# An antibody Fv against a TOBE domain-containing protein

The target, a TOBE domain-containing protein from Aggregatibacter actinomycetemcomitans: MFNFIGLSNQLNVNLSAQGVTIDHCEGVFNIQPMPPAELLVQGKALLASRPSEIEFVNQGGIPGIVKRRSYLGEVIDYSVHIGDQELRVQKGRRDPLLNEGESCQIQFTKLHWYPAE

The starting Fv, with VH and VL each numbered sequentially: VH: QVQLVQSGAEVKKPGASVKVSCRASGYTYGNNKISWVRQAPGQGLEWMGWIGRITGHPDYSQKLQGRVTMTTDTSTNTVYMELRTLQSDDTAVYYCARLIRWIDEDENLRSSFVWGQGTTVTVSS VL: DVVMTQSPLSLPVTLGQPASISCRSSQSLLLAYGINYLNWFQQGPGQSPRRLIYKGSDRDSGVPDRFSGSGSGTDFTLKISRVEAEDVGVYYCMQNLQKPLTFGGGTKVEIK

In silico complex, binder last:
């Protein structure tokens, strides 16, 4: 099914020997799979992931805040703010429900790396 | 297709203020920085600053620091630029602009830099 | 502030012929990872600007391949391999290495 809000999430990140960082977001993250070596040289990258390819986790994730929750038929669509960026996360009605304003952590189950600008 | 639609032309007297809006239609995830650039008649382009749409954190050019305020309204997908204490040399076309990126059907990253249509501000006595 | 200097100021061209625009920065735009923080914009008569080139040589989406950027550090060139009628307008370089972001003075391209 086509994602009616957009094709993929896009997260700008910084890359270093210590891991991944995100502007205005606390922490250094170990994101798998690792970016291609070509992107590590640039020190920045774009991470793309579909809303259904993101999980809420209890620890070890990227911190964010749930800003909006929308019911889209069989799925719940979350707007999650990570630093000064926004991602959409789509979960089923059987998954644990998160409330607007709630702190969360996310991990990607599938992602793609692209060059930064 | 992402478009930036700005508020209409304004005529102001010296000492007044102007507030220009910039509303995005269409949306790509991730990049939320909106830049403001102005162009005086017959002149080149001058960067005024940018604002993060999500955090509302602005960075202003030092030349305009103290006279400019940029704000956001995420509920309407709109950013605002207010310029105070207008002088005749503030007469210009004011543009908002943003980077957009998307992943096409072939999984190729595409990039474009989108500008609003411009807002003419005329400051005259 | 980084000063961006363009030449020529005016560039009359014949349709189908090449055109070349120079941009020089007062300091290097090349950062440690080999990235030049230099952009080229095109502004047609009565139009908003549009970006043609970023990172010194990368084309924006939808920009025809007759436009190319080259150069590094402090000296950059925009080339149009075969000028078309739609290419008339003013071209600006811009650096985004440091704030304030600064533009060149512009080069007006017009058909003879």
């Amino acid at each position: 099914m086509f994602n009616f809000i957009g094709l993929s999430n896009q997260l700008n990140v910084n890359l270093s020997a210590q891991g991944v960082t995100i502007d205005h977001c606390e922490g250094v993250f170990n994101i798998q799979p690792m970016p291609p070596a070509e992107l590590l040289v640039q020190g920045k990258a774009l991470l793309a992931s579909r809303p259904s390819e993101i999980e809420f986790v209890n620890q070890g994730g990227i911190p964010g805040i749930v800003k909006r929750r929308s019911y889209l038929g069989e799925v719940i669509d979350y707007s999650v703010h990570i630093g000064d960026q926004e991602l959409r996360v789509q979960k089923g009605r059987r998954d644990p429900l998160l409330n607007e304003g709630e702190s969360c952590q996310i991990q990607f189950t599938k992602l793609h790396w692209y060059p930064a600008e | 297709q992402v478009q930036l639609v700005q508020s209409g032309a304004e005529v102001k007297k010296p000492g007044a203020s102007v507030k220009v809006s910039c509303r995005a239609s269409g949306y790509t995830y991730g990049n939320n920085k909106i830049s403001w650039v102005r162009q005086a008649p017959g002149q080149g382009l001058e960067w005024m600053g940018w604002i993060g749409r999500i955090t509302g954190h602005p960075d202003y050019s030092q030349k305009l620091q103290g006279r400019v305020t940029m704000t956001t309204d995420t509920s309407t997908n709109t950013v605002y630029m207010e310029l105070r204490t207008l002088q005749s040399d503030d007469t210009a076309v004011y543009y908002c602009a943003r980077l957009i990126r998307w992943i096409d059907e072939d999984e190729n990253l595409r990039s474009s830099f989108v500008w609003g249509q411009g807002t003419t501000v005329t400051v005259s006595s | 502030d980084v000063v961006m200097t363009q030449s020529p100021l005016s560039l009359p061209v014949t349709l189908g012929q090449p055109a070349s625009i120079s941009c020089r920065s007062s300091q290097s735009l090349l950062l440690a990872y080999g990235i030049n923080y230099l952009n080229w914009f095109q502004q047609g008569p009565g139009q908003s600007p549009r970006r043609l080139i970023y990172k010194g040589s990368d084309r924006d989406s939808g920009v025809p391949d007759r436009f190319s950027g080259s150069g590094s550090g402090t000296d950059f060139t925009l080339k149009i391999s075969r000028v078309e009628a739609e290419d008339v307008g003013v071209y600006y370089c811009m650096q985004n290495l440091q704030k304030p972001l600064t533009f060149g003075g512009g080069t007006k391209v017009e058909i003879k």

The site spanned several target strands, the C-terminal tail and a short helix. VH CDR-H3 lay across target Leu46, Ala48 and Tyr114, CDR-H2 met target Asp84 and Glu86, and VL reached the helix and the target's terminal Glu117. Every structure here was predicted, and each reported effect rests on a computed assessment of the interface rather than a measurement.

## 1. VH asparagine 31 to glutamine, VL tyrosine 33 to phenylalanine

The predicted effect of these swaps on binding, judged against the starting design, was a reduction. VH Asn31 had grazed target Asn12, while VL Tyr33 had rested on target Val41 and Gln42. The candidate had no reliable pose, so neither the longer amide nor the missing hydroxyl could be singled out.

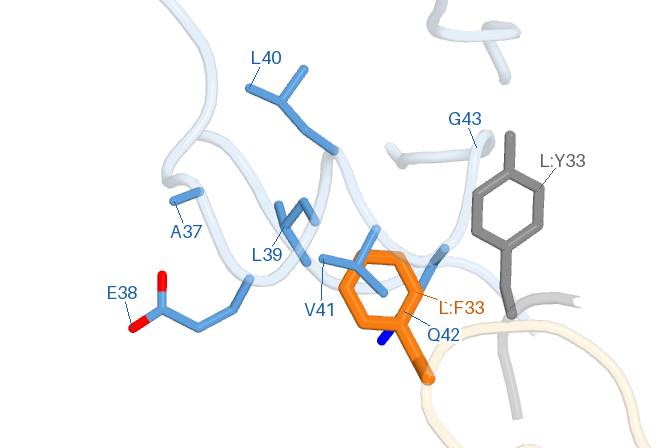
VL tyrosine 33 to phenylalanine, overlaid on the earlier pose near target Val41 and Gln42, with the old side chain gray, the new orange and the target blue. Only one of the repeated predictions is pictured each time, with dashes for its possible hydrogen bonds; the text goes by what most predictions agree on, which may be fewer bonds.

## 2. VH isoleucine 103 to tryptophan, VL isoleucine 35 to serine

This pair entered as a predicted regression from the best design so far. VH Ile103 had packed against target Ala48 and Tyr114, and VL Ile35 against target Gln42. Crowding by the indole or lost packing at the serine might have been responsible, but the complex could not be confidently modelled.

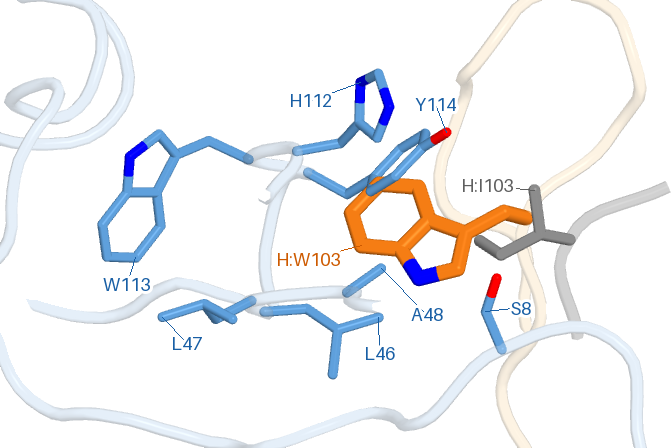
VH isoleucine 103 to tryptophan, overlaid on the earlier pose near target Ala48 and Tyr114.

## 3. VH aspartate 104 to glutamate, VH glutamate 107 to methionine

These CDR-H3 swaps were predicted to render the binder far less potent. VH Asp104 had lacked a steady partner, and VH Glu107 had bonded to target Tyr114 through its backbone. Methionine removed a charge but could in principle keep that bond; without a trustworthy pose, the loss went unexplained.

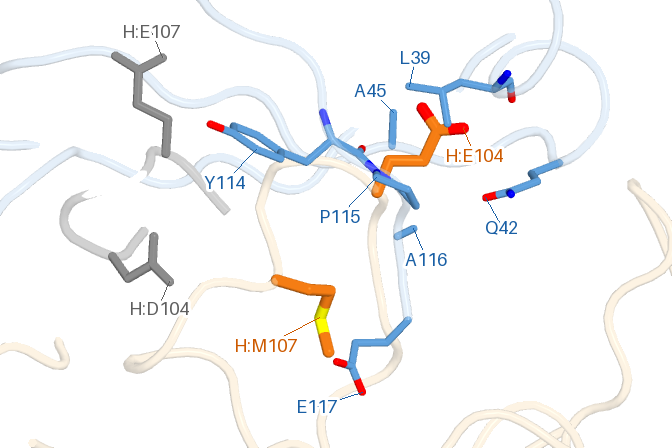
VH aspartate 104 to glutamate and glutamate 107 to methionine, overlaid on the earlier pose near target Tyr114 to Glu117.

## 4. VH glycine 26 to alanine

This swap was flagged as a possible affinity gain in the prediction and was carried forward. Neither residue touched the target steadily, but nearby VH Tyr29 gained packing on target Leu7, and VH Asn31 a hydrogen bond to the target Gln10 backbone. Alanine restricts backbone freedom and may have settled CDR-H1, although VH Arg53 lost its salt bridge with target Glu86.

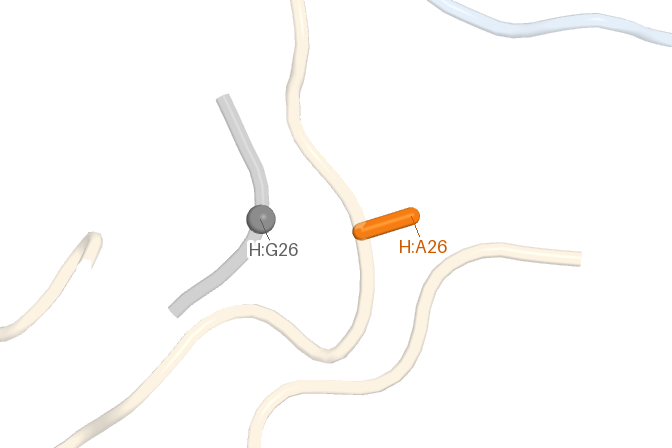
VH glycine 26 to alanine, with no target residue close enough to draw.

## 5. VH tryptophan 102 to valine, VL tyrosine 54 to phenylalanine

Carrying both swaps, the binder was improved in predicted binding and became the best design so far. VH Val102 kept tryptophan's contact with target Ile5, while neighbouring VH Ile103 gained a backbone hydrogen bond with target Leu7. The smaller side chain perhaps let the backbones approach. In the framework, VL Phe54 packed on target Glu117, a contact the tyrosine had not held steadily in the preceding design. This candidate could not divide the credit.

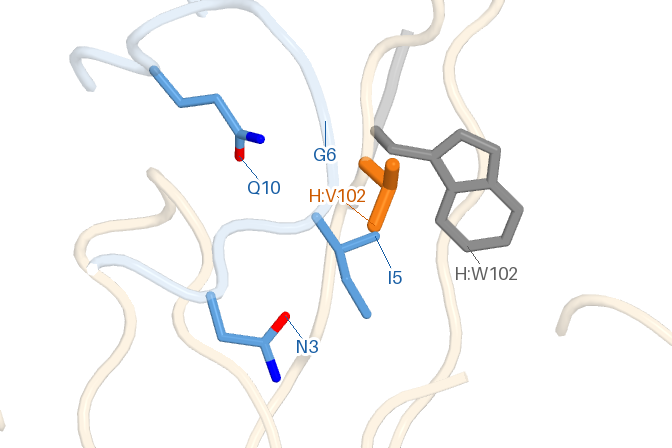
VH tryptophan 102 to valine near target Ile5 and Gly6.

## 6. VH threonine 55 to lysine, VH asparagine 108 to histidine

The computed effect on binding was an improvement, and both swaps were kept. VH Lys55 only brushed target Asp84, where threonine had packed, and VH His108 made a new, faint contact with target Tyr114. Lysine's charge may have suited that acidic patch, but these contacts explained little. Elsewhere, VH Tyr27 and the VH Thr28 backbone gained hydrogen bonds to target Glu86 and Gln10, respectively.

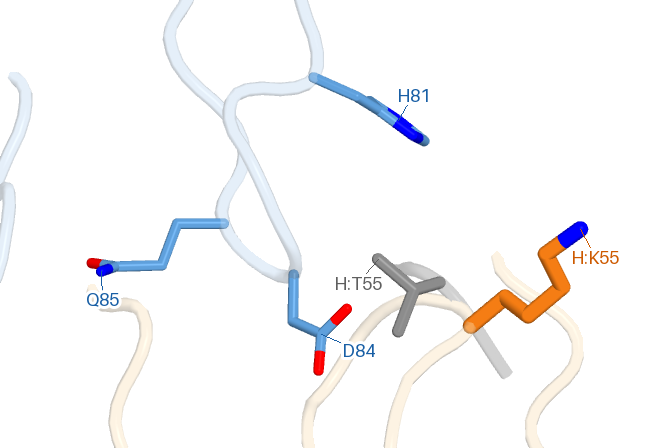
VH threonine 55 to lysine near target His81, Asp84 and Gln85.

## 7. VH asparagine 31 to glutamine, VH arginine 101 to leucine

The entry for this pair was a regression in predicted binding. VH Asn31 had bonded to the backbones of target Gln10 and Glu86; glutamine engaged only Gln10. VH Arg101 had packed on target Leu46 and bonded to the target Pro115 backbone, whereas leucine, shorter and nonpolar, met target Ser8, Gln10 and Tyr114. The pose shifted, and VH Tyr27 lost its backbone bonds with target Asn3 and Ile5.

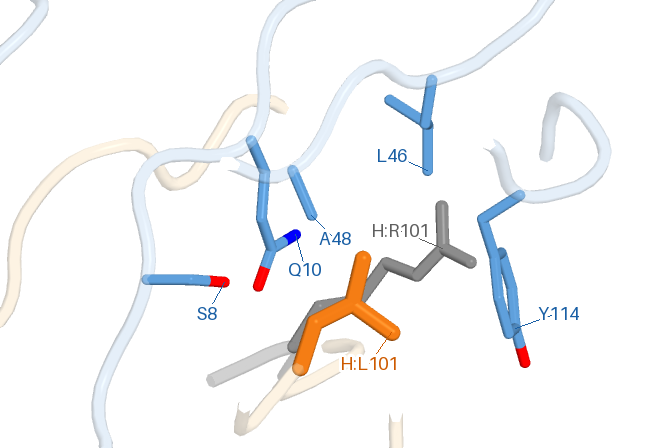
VH arginine 101 to leucine near target Ser8, Gln10 and Tyr114, with the old binder overlaid on the new pose.

## 8. VH threonine 28 to proline

The model suggested that proline might render the binder less potent. VH Thr28 had bonded to target Gln10 through its backbone; proline made no steady contact, and neighbouring VH Ala26 lost its packing on target Asn3 and Ile5. Proline lacks an amide hydrogen and constrains the chain, either of which could have disturbed this stretch.

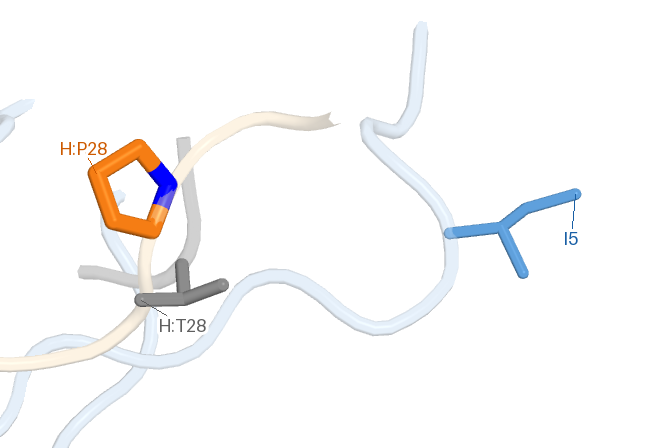
VH threonine 28 to proline near target Ile5.

## 9. VH tyrosine 27 to lysine, VH glutamate 105 to proline

These swaps were flagged for a large predicted affinity loss. VH Tyr27 had paired its backbone with target Asn3 and Ile5, packed on target Phe4 and bonded to target Glu86. The VH Glu105 backbone had bonded to target Arg50. Losing the ring or stiffening CDR-H3 could each have mattered, but no dependable pose emerged.

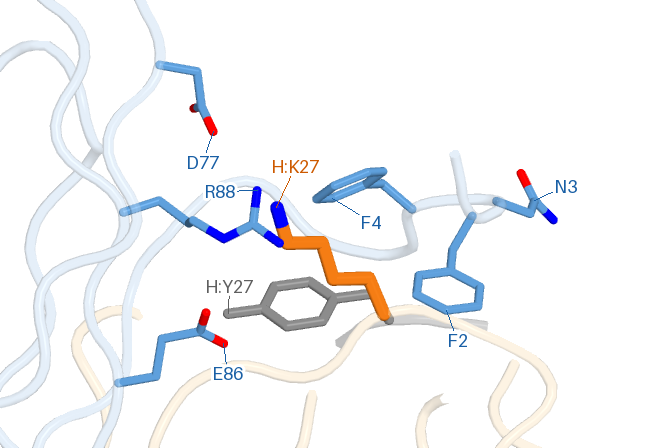
VH tyrosine 27 to lysine, overlaid on the earlier pose near target Phe4 and Glu86.

## 10. VH tyrosine 29 to phenylalanine, VH arginine 101 to serine

With these swaps, the binder was impaired in modelled binding. VH Phe29 kept nearly all of tyrosine's packing, including that on target Phe4, Leu7, Pro51 and Arg88. VH Ser101 retained the backbone bond to target Gln10 but reached neither target Leu46 nor Pro115. Losing the arginine seemed the likelier cause, though it was never replaced alone.

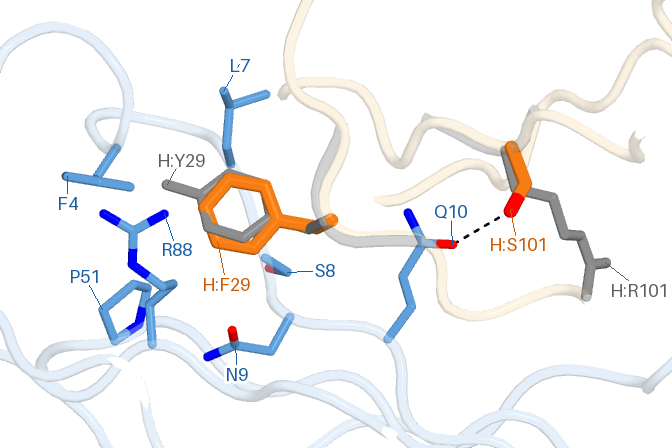
VH tyrosine 29 to phenylalanine and arginine 101 to serine near target Phe4, Gln10 and Arg88.

## 11. VL phenylalanine 54 to leucine

The predicted effect, judged against the best design so far, was neutral, and the swap was not kept. Leucine packed on target Glu117 as phenylalanine had, suggesting that this contact needed no aromatic ring.

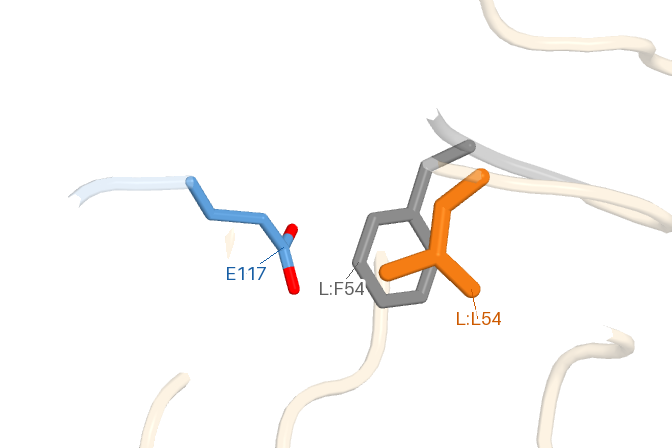
VL phenylalanine 54 to leucine beside target Glu117.

## 12. VH glycine 30 to leucine

This swap entered as a large predicted regression. VH Gly30 had lightly touched target Gln10, whereas leucine found no steady partner. The hydrogen bonds from VH Tyr27 to target Glu86 and from VH Thr28 to target Gln10 disappeared. The bulky side chain probably displaced the surrounding loop.

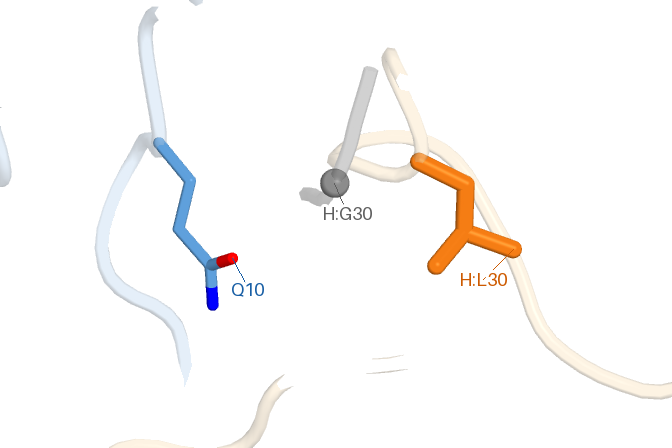
VH glycine 30 to leucine near target Gln10.

## 13. VH tyrosine 29 to glycine

By prediction, this swap left the binder about equally potent, and it was not adopted. The ring's broad packing against the target's N-terminal segment, Pro51 and Arg88 vanished. However, VH Gly29 formed a backbone bond with target Gln10, VH Tyr27 picked up target Leu7, and VH Asn32 bonded to target Asn12. Rearrangement apparently compensated for the ring.

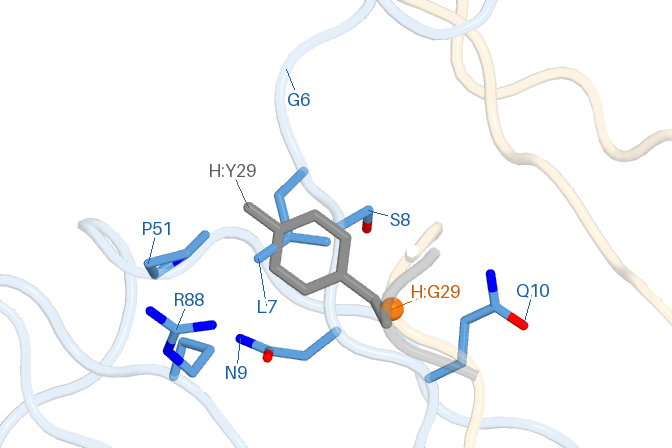
VH tyrosine 29 to glycine near target Leu7, Pro51 and Arg88.

## 14. VL phenylalanine 54 to tyrosine

This reversion was flagged as probably leaving computed affinity unchanged, and phenylalanine stayed. Both rings packed on target Glu117. The hydroxyl's indifference pointed to VH Val102 as the source of candidate 5's gain, although the background had since changed.

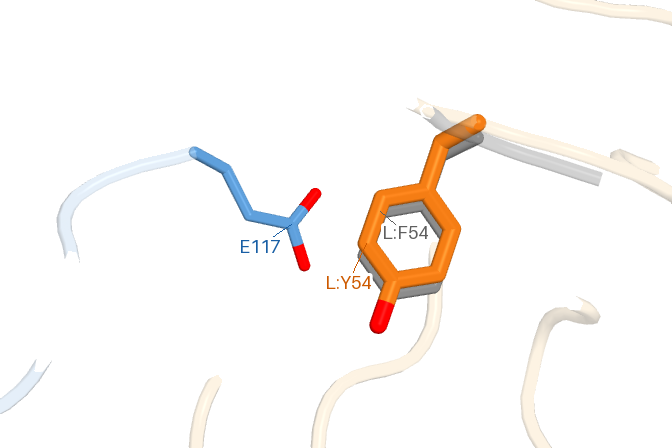
VL phenylalanine 54 to tyrosine beside target Glu117.

## 15. VH glycine 30 to serine

Carrying serine, the binder was essentially unchanged in predicted binding, so glycine remained. VH Ser30 hydrogen-bonded to target Gln10, but VH Thr28 lost its bond to that residue. Taken with the leucine result, this suggested room for a small polar side chain, with no net benefit.

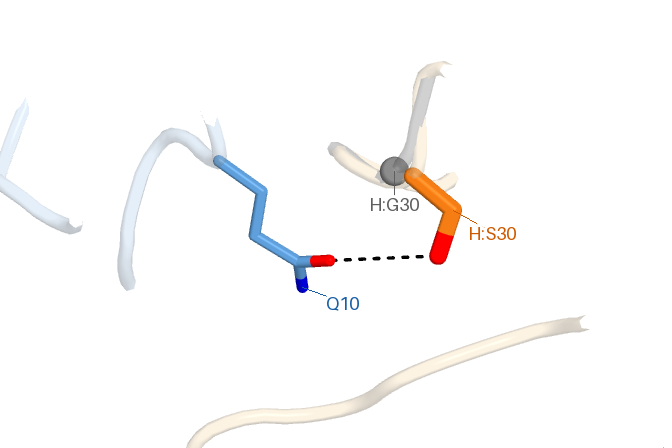
VH glycine 30 to serine near target Gln10.

## 16. VH asparagine 32 to serine, VL tyrosine 37 to aspartate

The modelled effect was neutral, and neither swap was kept. VH Ser32 grazed target Asn12 as asparagine had, while VL Asp37 gave up tyrosine's faint contact with target Glu117. Both positions appeared peripheral.

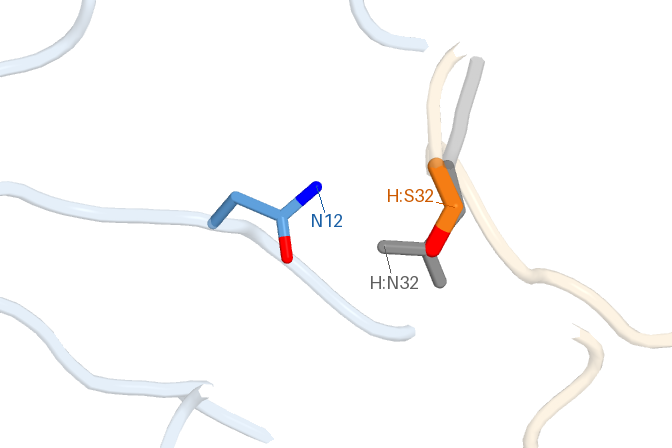
VH asparagine 32 to serine near target Asn12.

## What the target favored

Candidate 6 was the overall best, with a confidently modelled interface and far better predicted binding than the start. It carried VH Ala26, Lys55, Val102 and His108, and VL Phe54.

Its sequence: VH: QVQLVQSGAEVKKPGASVKVSCRASAYTYGNNKISWVRQAPGQGLEWMGWIGRIKGHPDYSQKLQGRVTMTTDTSTNTVYMELRTLQSDDTAVYYCARLIRVIDEDEHLRSSFVWGQGTTVTVSS VL: DVVMTQSPLSLPVTLGQPASISCRSSQSLLLAYGINYLNWFQQGPGQSPRRLIFKGSDRDSGVPDRFSGSGSGTDFTLKISRVEAEDVGVYYCMQNLQKPLTFGGGTKVEIK

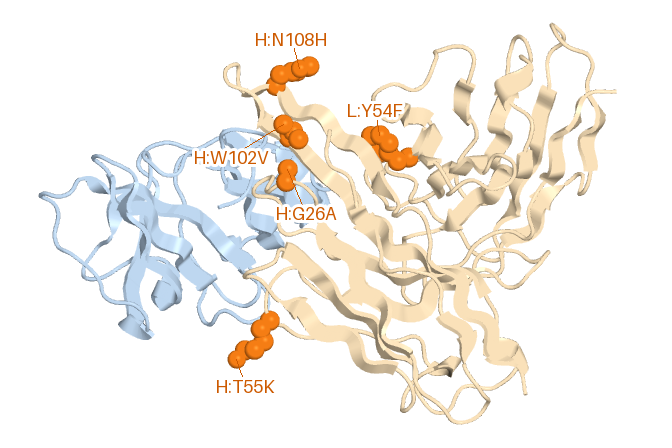
The final complex, with the target pale blue, the binder pale orange and the side chains changed from the start as orange spheres.

The predictions favored backbone hydrogen bonding to the target's N-terminal segment, through VH Tyr27, Thr28, Arg101 and Ile103. In CDR-H1, they favored alanine at VH 26 and glycine or serine at VH 30, and disfavored proline at VH 28 and leucine at VH 30. The ring of VH Tyr29 was dispensable despite its extensive contacts.

In CDR-H3, the preferred arrangement had a long hydrogen-bond donor at VH 101 reaching target Pro115, compact hydrophobic residues at VH 102 and 103, and VH Glu107 paired with target Arg50. Replacements of VH Tyr27, Asn31, Arg101, Ile103 and Glu107 all fared worse, but only in paired swaps, so the case for each remained tentative.

The target's acidic residues were met by basic partners, Glu86 by VH Arg53 and Glu117 by VL Arg51, though neither was tested. VL Tyr33 and Ile35 covered the target helix, while VL 54 accepted phenylalanine, tyrosine or leucine about equally.